Minibinder redesign against a JAB domain-containing protein

An arginine next to a tyrosine, at the end of a target helix, is the most distinctive feature of this site. The arginine is charged and the tyrosine can both stack and hydrogen-bond, so a binder has to satisfy two kinds of chemistry side by side. The target is a JAB domain-containing protein from Candidatus Tectomicrobia, and the binder is an 83-residue minibinder.

Target sequence: MPYNAVADGPLPELAPHVLQDIYAHARETYPEECCGLLMGANDSTAIDEVRRCVNEQNRYHELDPERFPRTAQEAYFLGGKDLRFLMESLGSSRPVKVIYHSHPDVGAYFSDEDTRAALGREPDETAEPQYPVDHIVIDAQPDHIAGAKLFRWSTSERTFVQAAEYTGERS

Starting binder: MTEEEKKEKRELREDAFNLLIAGLIRFERNGANDEEGEKLFEELKKKYGELMKPIFSDEPDSLEKAKKAFVDFLEANIKVQAI

Structure prediction before any mutation:
């Protein structure tokens, strides 16, 4: 069966404690990227659960710096345990609906590298997201979280587009 | 191998196993039920089998081989699952 990018439904609605938790995660991980998974009931738009993940980027960089030249200051990788959790969740009553990560000092935008990671390859006329999830990017600054944005795959534009925005913390 | 090296190798094996499971679930969800999909599945099984051998080897001093094989497996798993 073809993989269905489920980005054409209603936007997820983050509970306030979820936003607060992922902001805290980003602050605690600064100046490196944090990452994690957001879940909620499969019959609701609400997201009420956070799984903070370990960013494996430095570990993979250390294994082979030529193949993985970036560090956790500029990239993230979900490890096998977390990817398995994600994939197992998609058929459950509480699927992962969002992958989040933070950008230290560079703003909440969905970069070309973020796009390649979400597709698992270089973009082309046939590429589609690996997972049926939205992505949140958190803008982490040295002393506060400036905000966050939600990005969704647009089949017509064949790219991730901003679909929601979240107020940051006061500096 | 030292106890530290044994621990590191166990962690690589665990990560590889979980990546394998995640990849198989993803392939099943995306599964093509035609002749092309069956051919791809057989090629995937063969490729993953060859890549997993050094990761799960019990030979003395196999850690560096396991690390290299893990990187190859990680990259292959990313690329194959984008179909």
């Amino acid at each position: 069966m073809p993989y269905n990018a489920v980005a054409d439904g209603p936007l997820p609605e983050l509970a306030p404690h979820v936003l607060q938790d992922i902001y805290a995660h980003a602050r605690e991980t600064y100046p490196e990227e944090c990452c994690g998974l957001l879940m909620g009931a499969n019959d609701s738009t609400a997201i009420d659960e956070v799984r903070r993940c370990v960013n494996e980027q430095n570990r993979y960089h250390e294994l082979d710096p030529e193949r993985f030249p970036r560090t956790a200051q500029e990239a993230y990788f979900l490890g096998g345990k977390d990817l398995r959790f994600l994939m197992e969740s998609l058929g459950s009553s509480r699927p992962v609906k969002v992958i989040y990560h933070s950008h230290p000092d560079v703003g909440a935008y969905f970069s070309d590298e973020d796009t390649r990671a979400a597709l698992g390859r270089e973009p082309d006329e046939t590429a589609e997201p690996q997972y049926p999830v939205d992505h949140i990017v958190i803008d982490a600054q040295p002393d506060h979280i400036a905000g966050a944005k939600l990005f969704r795959w647009s089949t017509s534009e064949r790219t991730f587009v901003q679909a929601a925005e979240y107020t940051g913390e006061r500096s | 191998m030292t106890e530290e090296e044994k621990k590191e190798k166990r962690e690589l094996r665990e990560d590889a196993f979980n990546l394998l499971i995640a990849g198989l679930i993803r392939f099943e969800r995306n599964g093509a039920n035609d002749e092309e999909g069956e051919k791809l599945f057989e090629e995937l099984k063969k490729k993953y089998g060859e890549l997993m051998k050094p990761i799960f080897s019990d030979e003395p001093d196999s850690l560096e081989k396991a690390k290299k094989a893990f990187v190859d497996f990680l990259e292959a798993n990313i690329k194959v699952q984008a179909i």

The pair is R59 and Y60. Nearby, the target adds positive charge at R67, K81 and R84, and greasy or aromatic surface at L63, F68, F77, L83 and M87. The binder covers this with helix 1 and helix 3. In the starting model, D15 on helix 1 forms a salt bridge with R59 and hydrogen-bonds to Y60, while D72 and E75 on helix 3 both pair with R67. All structures here are modelled, and each effect comes from comparing how a structure prediction model scored the interfaces, not from measurement.

In each trial, the replaced residue is the binder's and the residues it touches are the target's. Each trial is compared with the baseline, the best design up to that point.

1. I78M changed a helix 3 residue that lay against F77 and G120. The predicted effect was neutral, and the baseline was kept. M78 still met F77 but no longer G120, and R26 elsewhere lost its packing against Y131. Both side chains are nonpolar and similar in size, which probably explains the small difference.

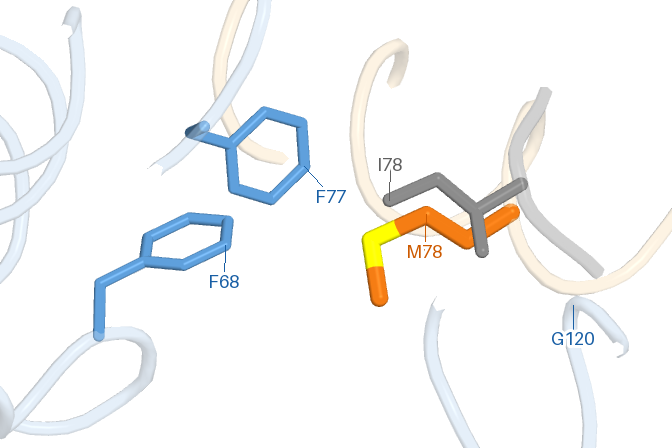
I78M, with the old side chain in gray, the new one in orange and the target's F68, F77 and G120 in blue. The close-ups each come from a single predicted structure, whose polar contacts are dashed; the text follows the consensus of the predictions, so the two can differ.

2. E11P fell near the start of helix 1, where E11 made only glancing contact with R59. The variant scored far below the baseline, which stayed in place. The model gave no reliable placement for P11, so no new contacts can be read. Proline fits poorly inside a helix, and a disturbed helix 1 is the likely reason.

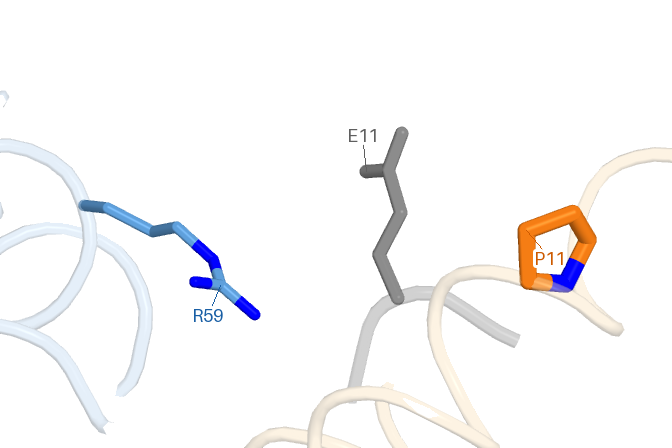
E11P laid onto the earlier design's pose, with the target's R59.

3. A22L enlarged a small residue in the middle of helix 1, one that rested on L83 and R84. This scored below the baseline, so A22 was retained. L22 reached L83 and M87 but gave up R84. Around it, R26 lost its packing on Y131 and now bonded to the backbone of Q130 instead of its side chain, and R29 came away from L90. Leucine's extra bulk may have been hard to fit here.

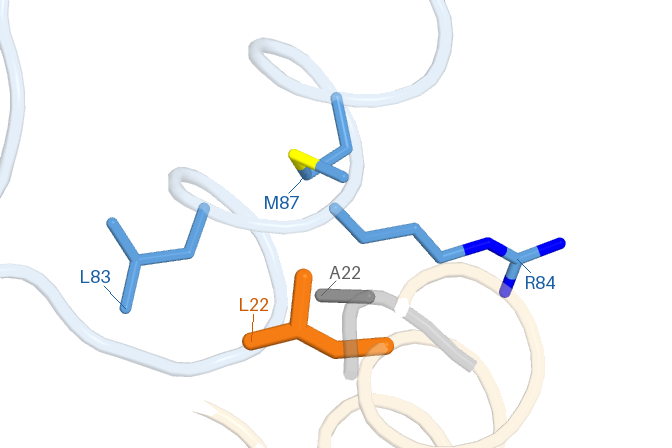
A22L, with the target's L83, R84 and M87.

4. R26K/E42A paired a contact residue with a distant one. R26, on helix 1, packed against M87 and Y131 and hydrogen-bonded to Q130 and Y131; E42, on helix 2, had no steady contact with the target. The predicted effect was positive, and the double variant became the baseline. K26 packed on Y3 and M87, and hydrogen-bonded to N4 and to the backbone of Q130. A42 still touched nothing, while I25 gained E88 and E75 added packing on R67. Lysine keeps the positive charge of arginine, but the two replacements were not separated, so neither can be credited.

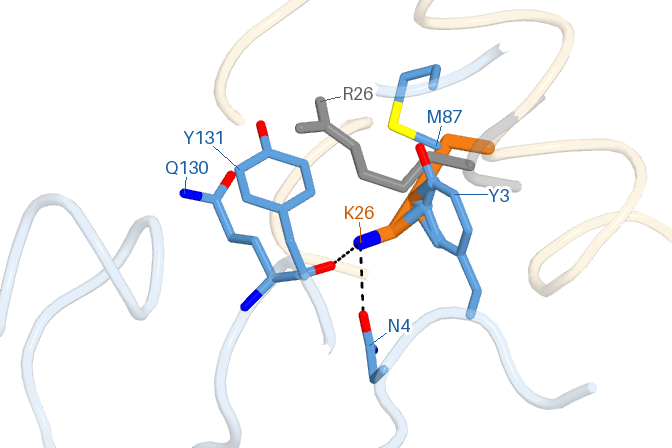
R26K, with the target's Y3, N4, M87, Q130 and Y131.

5. L12E/N77S altered two residues at the margin of the contact area. L12 on helix 1 lightly brushed R59 and L63, and N77 on helix 3 did the same to L83. The pair scored far below the baseline, which did not change. Neither new residue had a trustworthy modelled position. A charged side chain may suit the spot beside L63 poorly, but N77S could also have contributed.

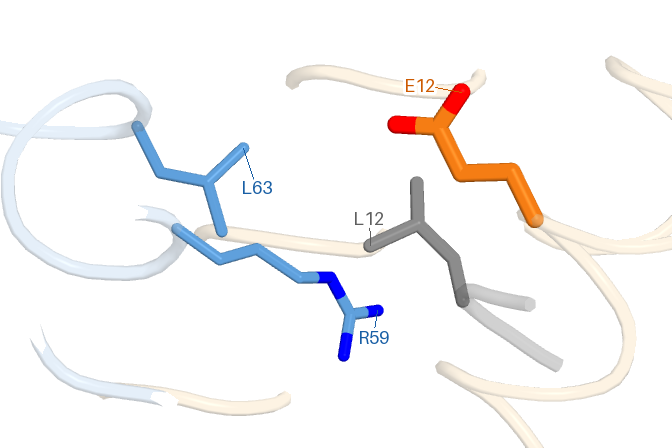
L12E laid onto the earlier design's pose, with the target's R59 and L63.

6. N18D changed a helix 1 residue that packed on G80, K81 and R84 and hydrogen-bonded to R84. It scored above the baseline and replaced it. D18 kept all three packing contacts and turned the hydrogen bond to R84 into a salt bridge. The added negative charge, facing a positive part of the target, is the probable reason.

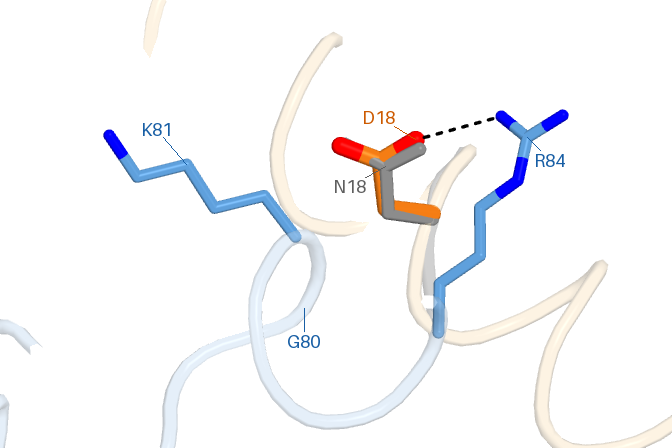
N18D, with the target's G80, K81 and R84.

7. L19M sat one position further along helix 1, where L19 packed on G80. There was no clear predicted effect either way, and L19 remained in the baseline. M19 held G80 and added Y60, while L74 on helix 3 picked up F77. The exchange of one nonpolar side chain for another of similar size fits a level result, though the extra contacts brought no visible gain.

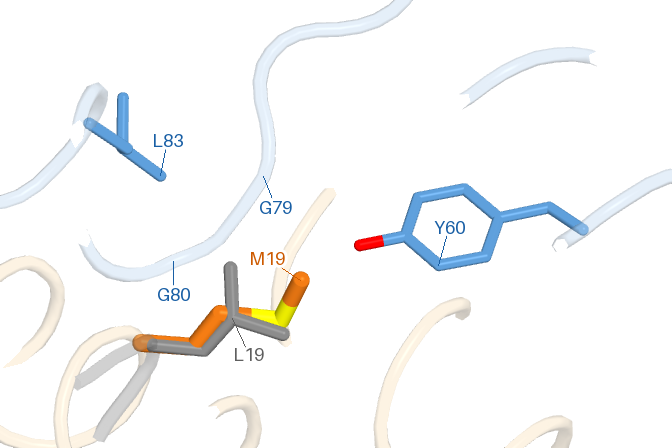
L19M, with the target's Y60, G79, G80 and L83.

8. L12P/E75Q touched both binding helices. L12 grazed R59 and L63, whereas E75 on helix 3 packed on R67 and formed a salt bridge with it. The predicted effect was strongly negative, and neither replacement was carried forward. With no dependable pose for P12 or Q75, the contacts cannot show why. Proline within helix 1 is a likely contributor, but the loss of E75's charge is not ruled out.

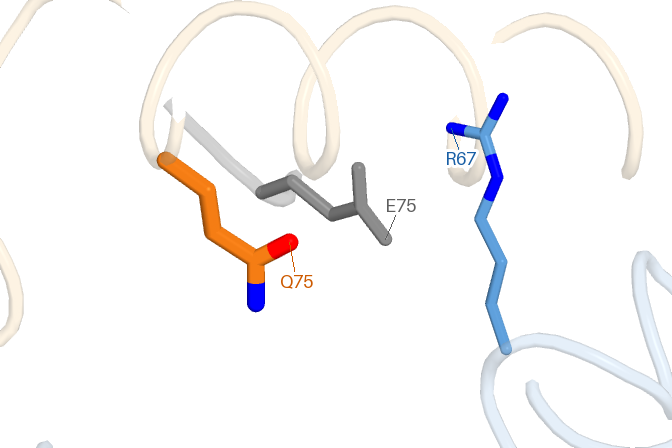
E75Q laid onto the earlier design's pose, with the target's R67.

9. K53A was made on helix 2, where K53 had no steady contact with the target. It scored level with the baseline, which was left as it was. A53 had no contact either; the one change was a hydrogen bond from the backbone of I83, at the binder's far end, to N4. A position away from the interface would be expected to matter little.

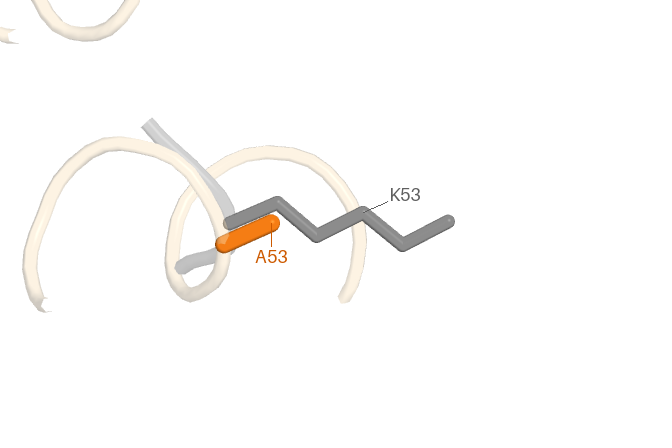
K53A, where no target residue is close enough to be drawn.

10. A22K returned to the middle of helix 1, where A22 now packed on L83, R84 and M87. The variant scored far below the baseline, and A22 stayed. K22 kept those three contacts and added packing and a hydrogen bond to Y131. A82 gained R121, but R29 lost L90, V71 lost L63 and Q81 lost L83. As with leucine, the larger side chain may not fit well, and here the new contacts did not make up for it.

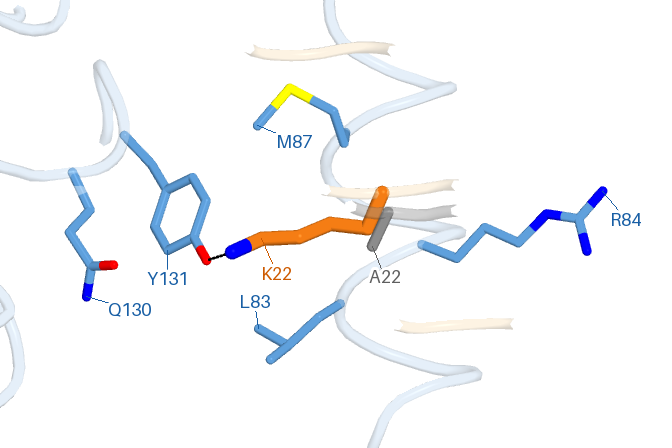
A22K, with the target's L83, R84, M87, Q130 and Y131.

11. D15N/F17I changed two helix 1 residues. D15 packed on R59, formed a salt bridge with it, and hydrogen-bonded to Y60 and to the backbone of G80; F17 only skimmed R84. The predicted effect was strongly negative, so both original residues were kept. N15 held its hydrogen bonds to Y60 and G80 but lost R59 altogether, and I17 had no steady contact. K26 gained packing on Q130, while Q81 lost L83. Asparagine has no charge to offer R59, which probably hurt, although F17I was never tested alone.

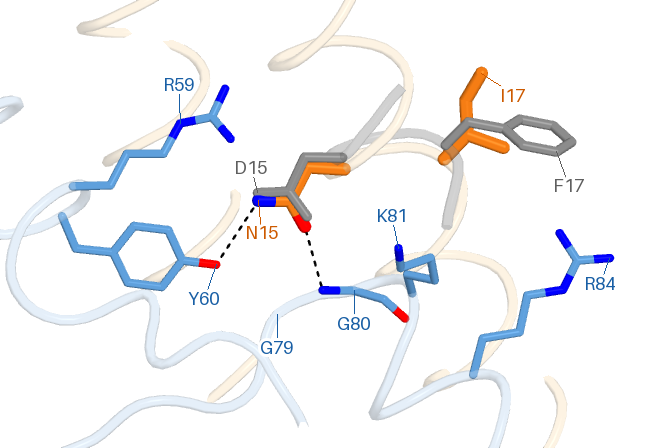
D15N and F17I, with the target's R59, Y60, G79, G80, K81 and R84.

12. I78M was tried again, this time on the updated baseline, where I78 packed on F68 and F77. Once more the score was about level, and I78 was retained. M78 packed on the same two phenylalanines, so the contacts suggest little reason for a difference.

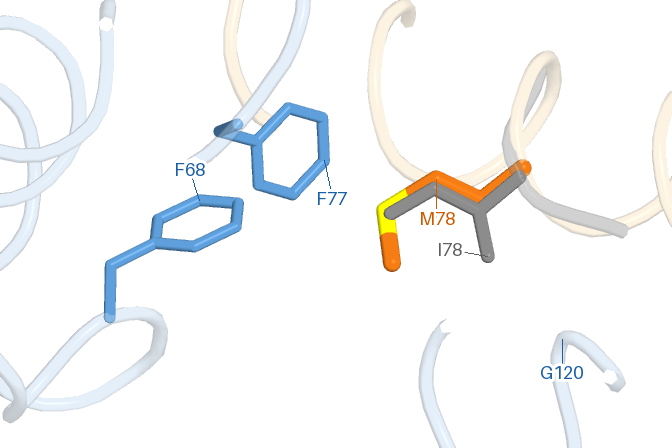
I78M on the updated baseline, with the target's F68, F77 and G120.

13. R29V shortened a residue near the end of helix 1. R29 packed on Y3 and L90 and hydrogen-bonded to the backbone of L90. The predicted effect was neutral, leaving the baseline as before. V29 touched only Y3. The arginine's contacts with L90 therefore seem to add little to the predicted strength.

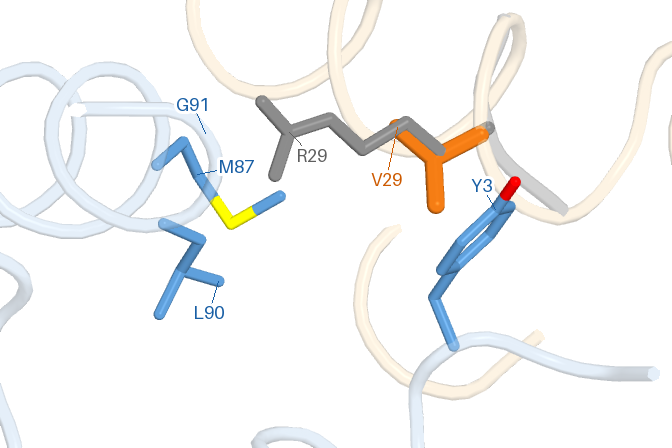
R29V, with the target's Y3, M87, L90 and G91.

14. K26F replaced the lysine on helix 1 that packed on M87 and hydrogen-bonded to the backbone of Q130. It scored below the baseline, and K26 was kept. F26 packed on M87 and Y131. The backbone of Q81 formed a new hydrogen bond to Q130, but R29 lost L90. Phenylalanine's side chain cannot make the hydrogen bond that lysine made, which may be why the added aromatic contact was not enough.

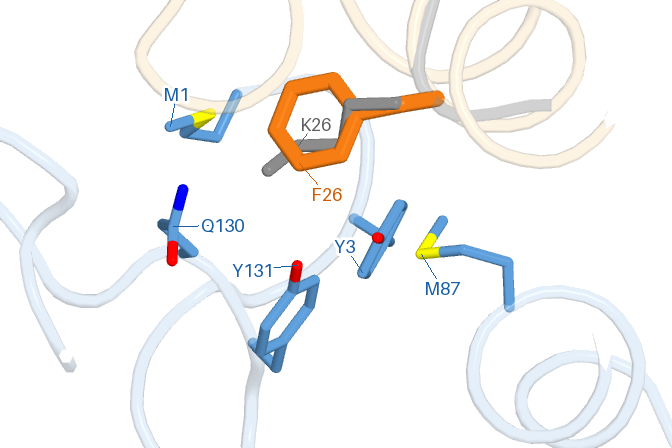
K26F, with the target's M1, Y3, M87, Q130 and Y131.

15. R29W/I78V combined a larger residue on helix 1 with a smaller one on helix 3. R29 packed on Y3 and L90, with a hydrogen bond to the backbone of L90; I78 packed on F68 and F77. The pair scored about level with the baseline, which again stood. W29 packed on M1, Y3 and L90, while V78 made only faint contact with F77, G120 and Q130. A gain at one position could have hidden a loss at the other, and the trial cannot tell.

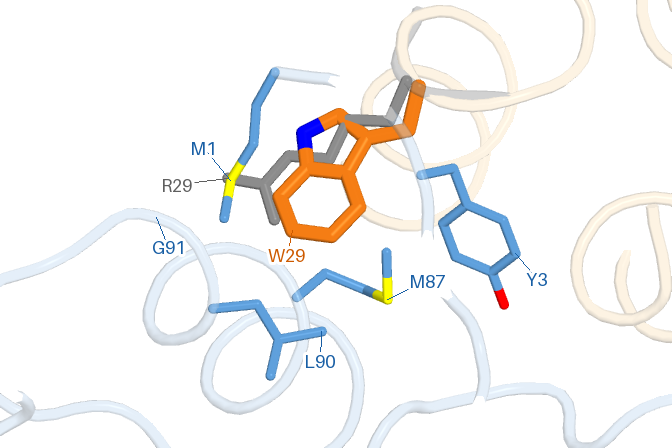
R29W, with the target's M1, Y3, M87, L90 and G91.

16. L12F put a larger aromatic residue where L12 had only light contact with R59 and L63. No real predicted effect was seen, and L12 stayed in the baseline. F12 packed firmly on both target residues, but D15 lost its hydrogen bond to Y60. That loss may have offset the added nonpolar contact.

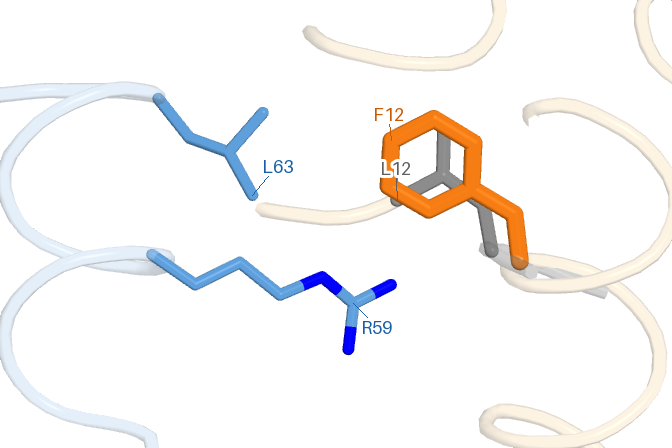
L12F, with the target's R59 and L63.

17. L74A/Q81Y changed two helix 3 residues. L74 packed on Y60 and F68; Q81 packed on L83 and Y131 and hydrogen-bonded to Y131. The predicted effect was negative, and the baseline was not replaced. A74 kept only a faint touch on Y60. Y81 packed on L83, M87, Q130 and Y131 but lost its hydrogen bond. A82 gained R121, and R29 lost L90. Less nonpolar surface at position 74 may have cost something, but the trial does not separate the two replacements.

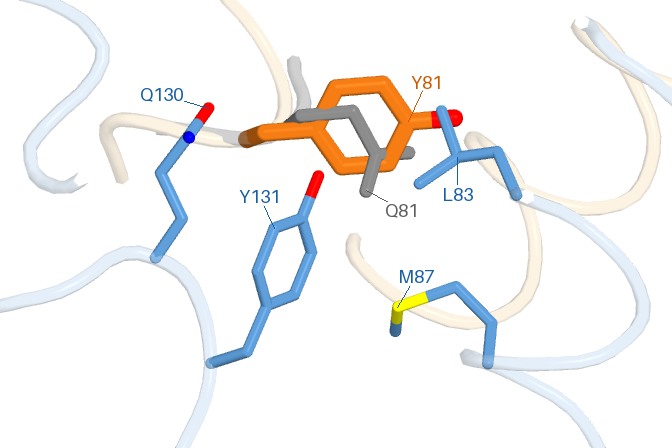
Q81Y, with the target's L83, M87, Q130 and Y131.

The best design overall was the baseline set in trial 6. It carries R26K, E42A and N18D, and scored far above the starting design.

Final binder: MTEEEKKEKRELREDAFDLLIAGLIKFERNGANDEEGEKLFAELKKKYGELMKPIFSDEPDSLEKAKKAFVDFLEANIKVQAI

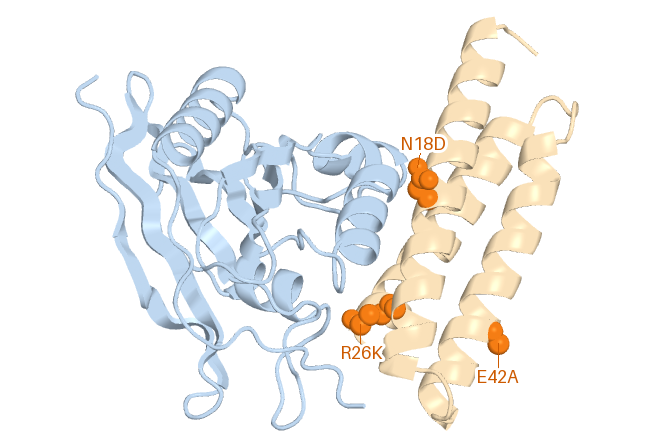
The whole final complex, with the target in pale blue, the binder in pale orange and the side chains that differ from the start as orange spheres.

What this target wants from a binder

The predictions favor acidic side chains facing the target's arginines. The clearest case is position 18, where aspartate beat asparagine in a trial of its own and paired with R84. D15, opposite R59 and Y60, is best left as aspartate, though the evidence comes from a double replacement. D72 and E75 pair with R67 in the final model; D72 was never varied, and E75 only together with a proline elsewhere, so keeping them is a sensible default, not a tested rule.

Between these charges, the site calls for nonpolar side chains of suitable size. Position 22 favors small alanine: leucine scored below it and lysine far below. Position 19 accepts leucine or methionine, and position 78 isoleucine or methionine, against F77 and, in the later models, F68. Leucine at 74, against Y60 and F68, is worth keeping, with the doubt that it was changed only alongside Q81.

Position 26 favors a side chain that is long and can hydrogen-bond near Q130. Lysine did better than phenylalanine there, but its advantage over arginine was never separated from E42A. Position 29 is forgiving: valine scored level with arginine, and tryptophan did too when paired with I78V.

At the start of helix 1, proline is best avoided: both variants that carried it scored far below their baselines, one of them with a second change. Position 12 accepts leucine or phenylalanine, while glutamate there is doubtful. More contacts did not reliably mean a better score: lysine at 22 and phenylalanine at 26 both gained Y131 and still fell behind. The predictions favor matching charge and size to each spot over simply adding contact.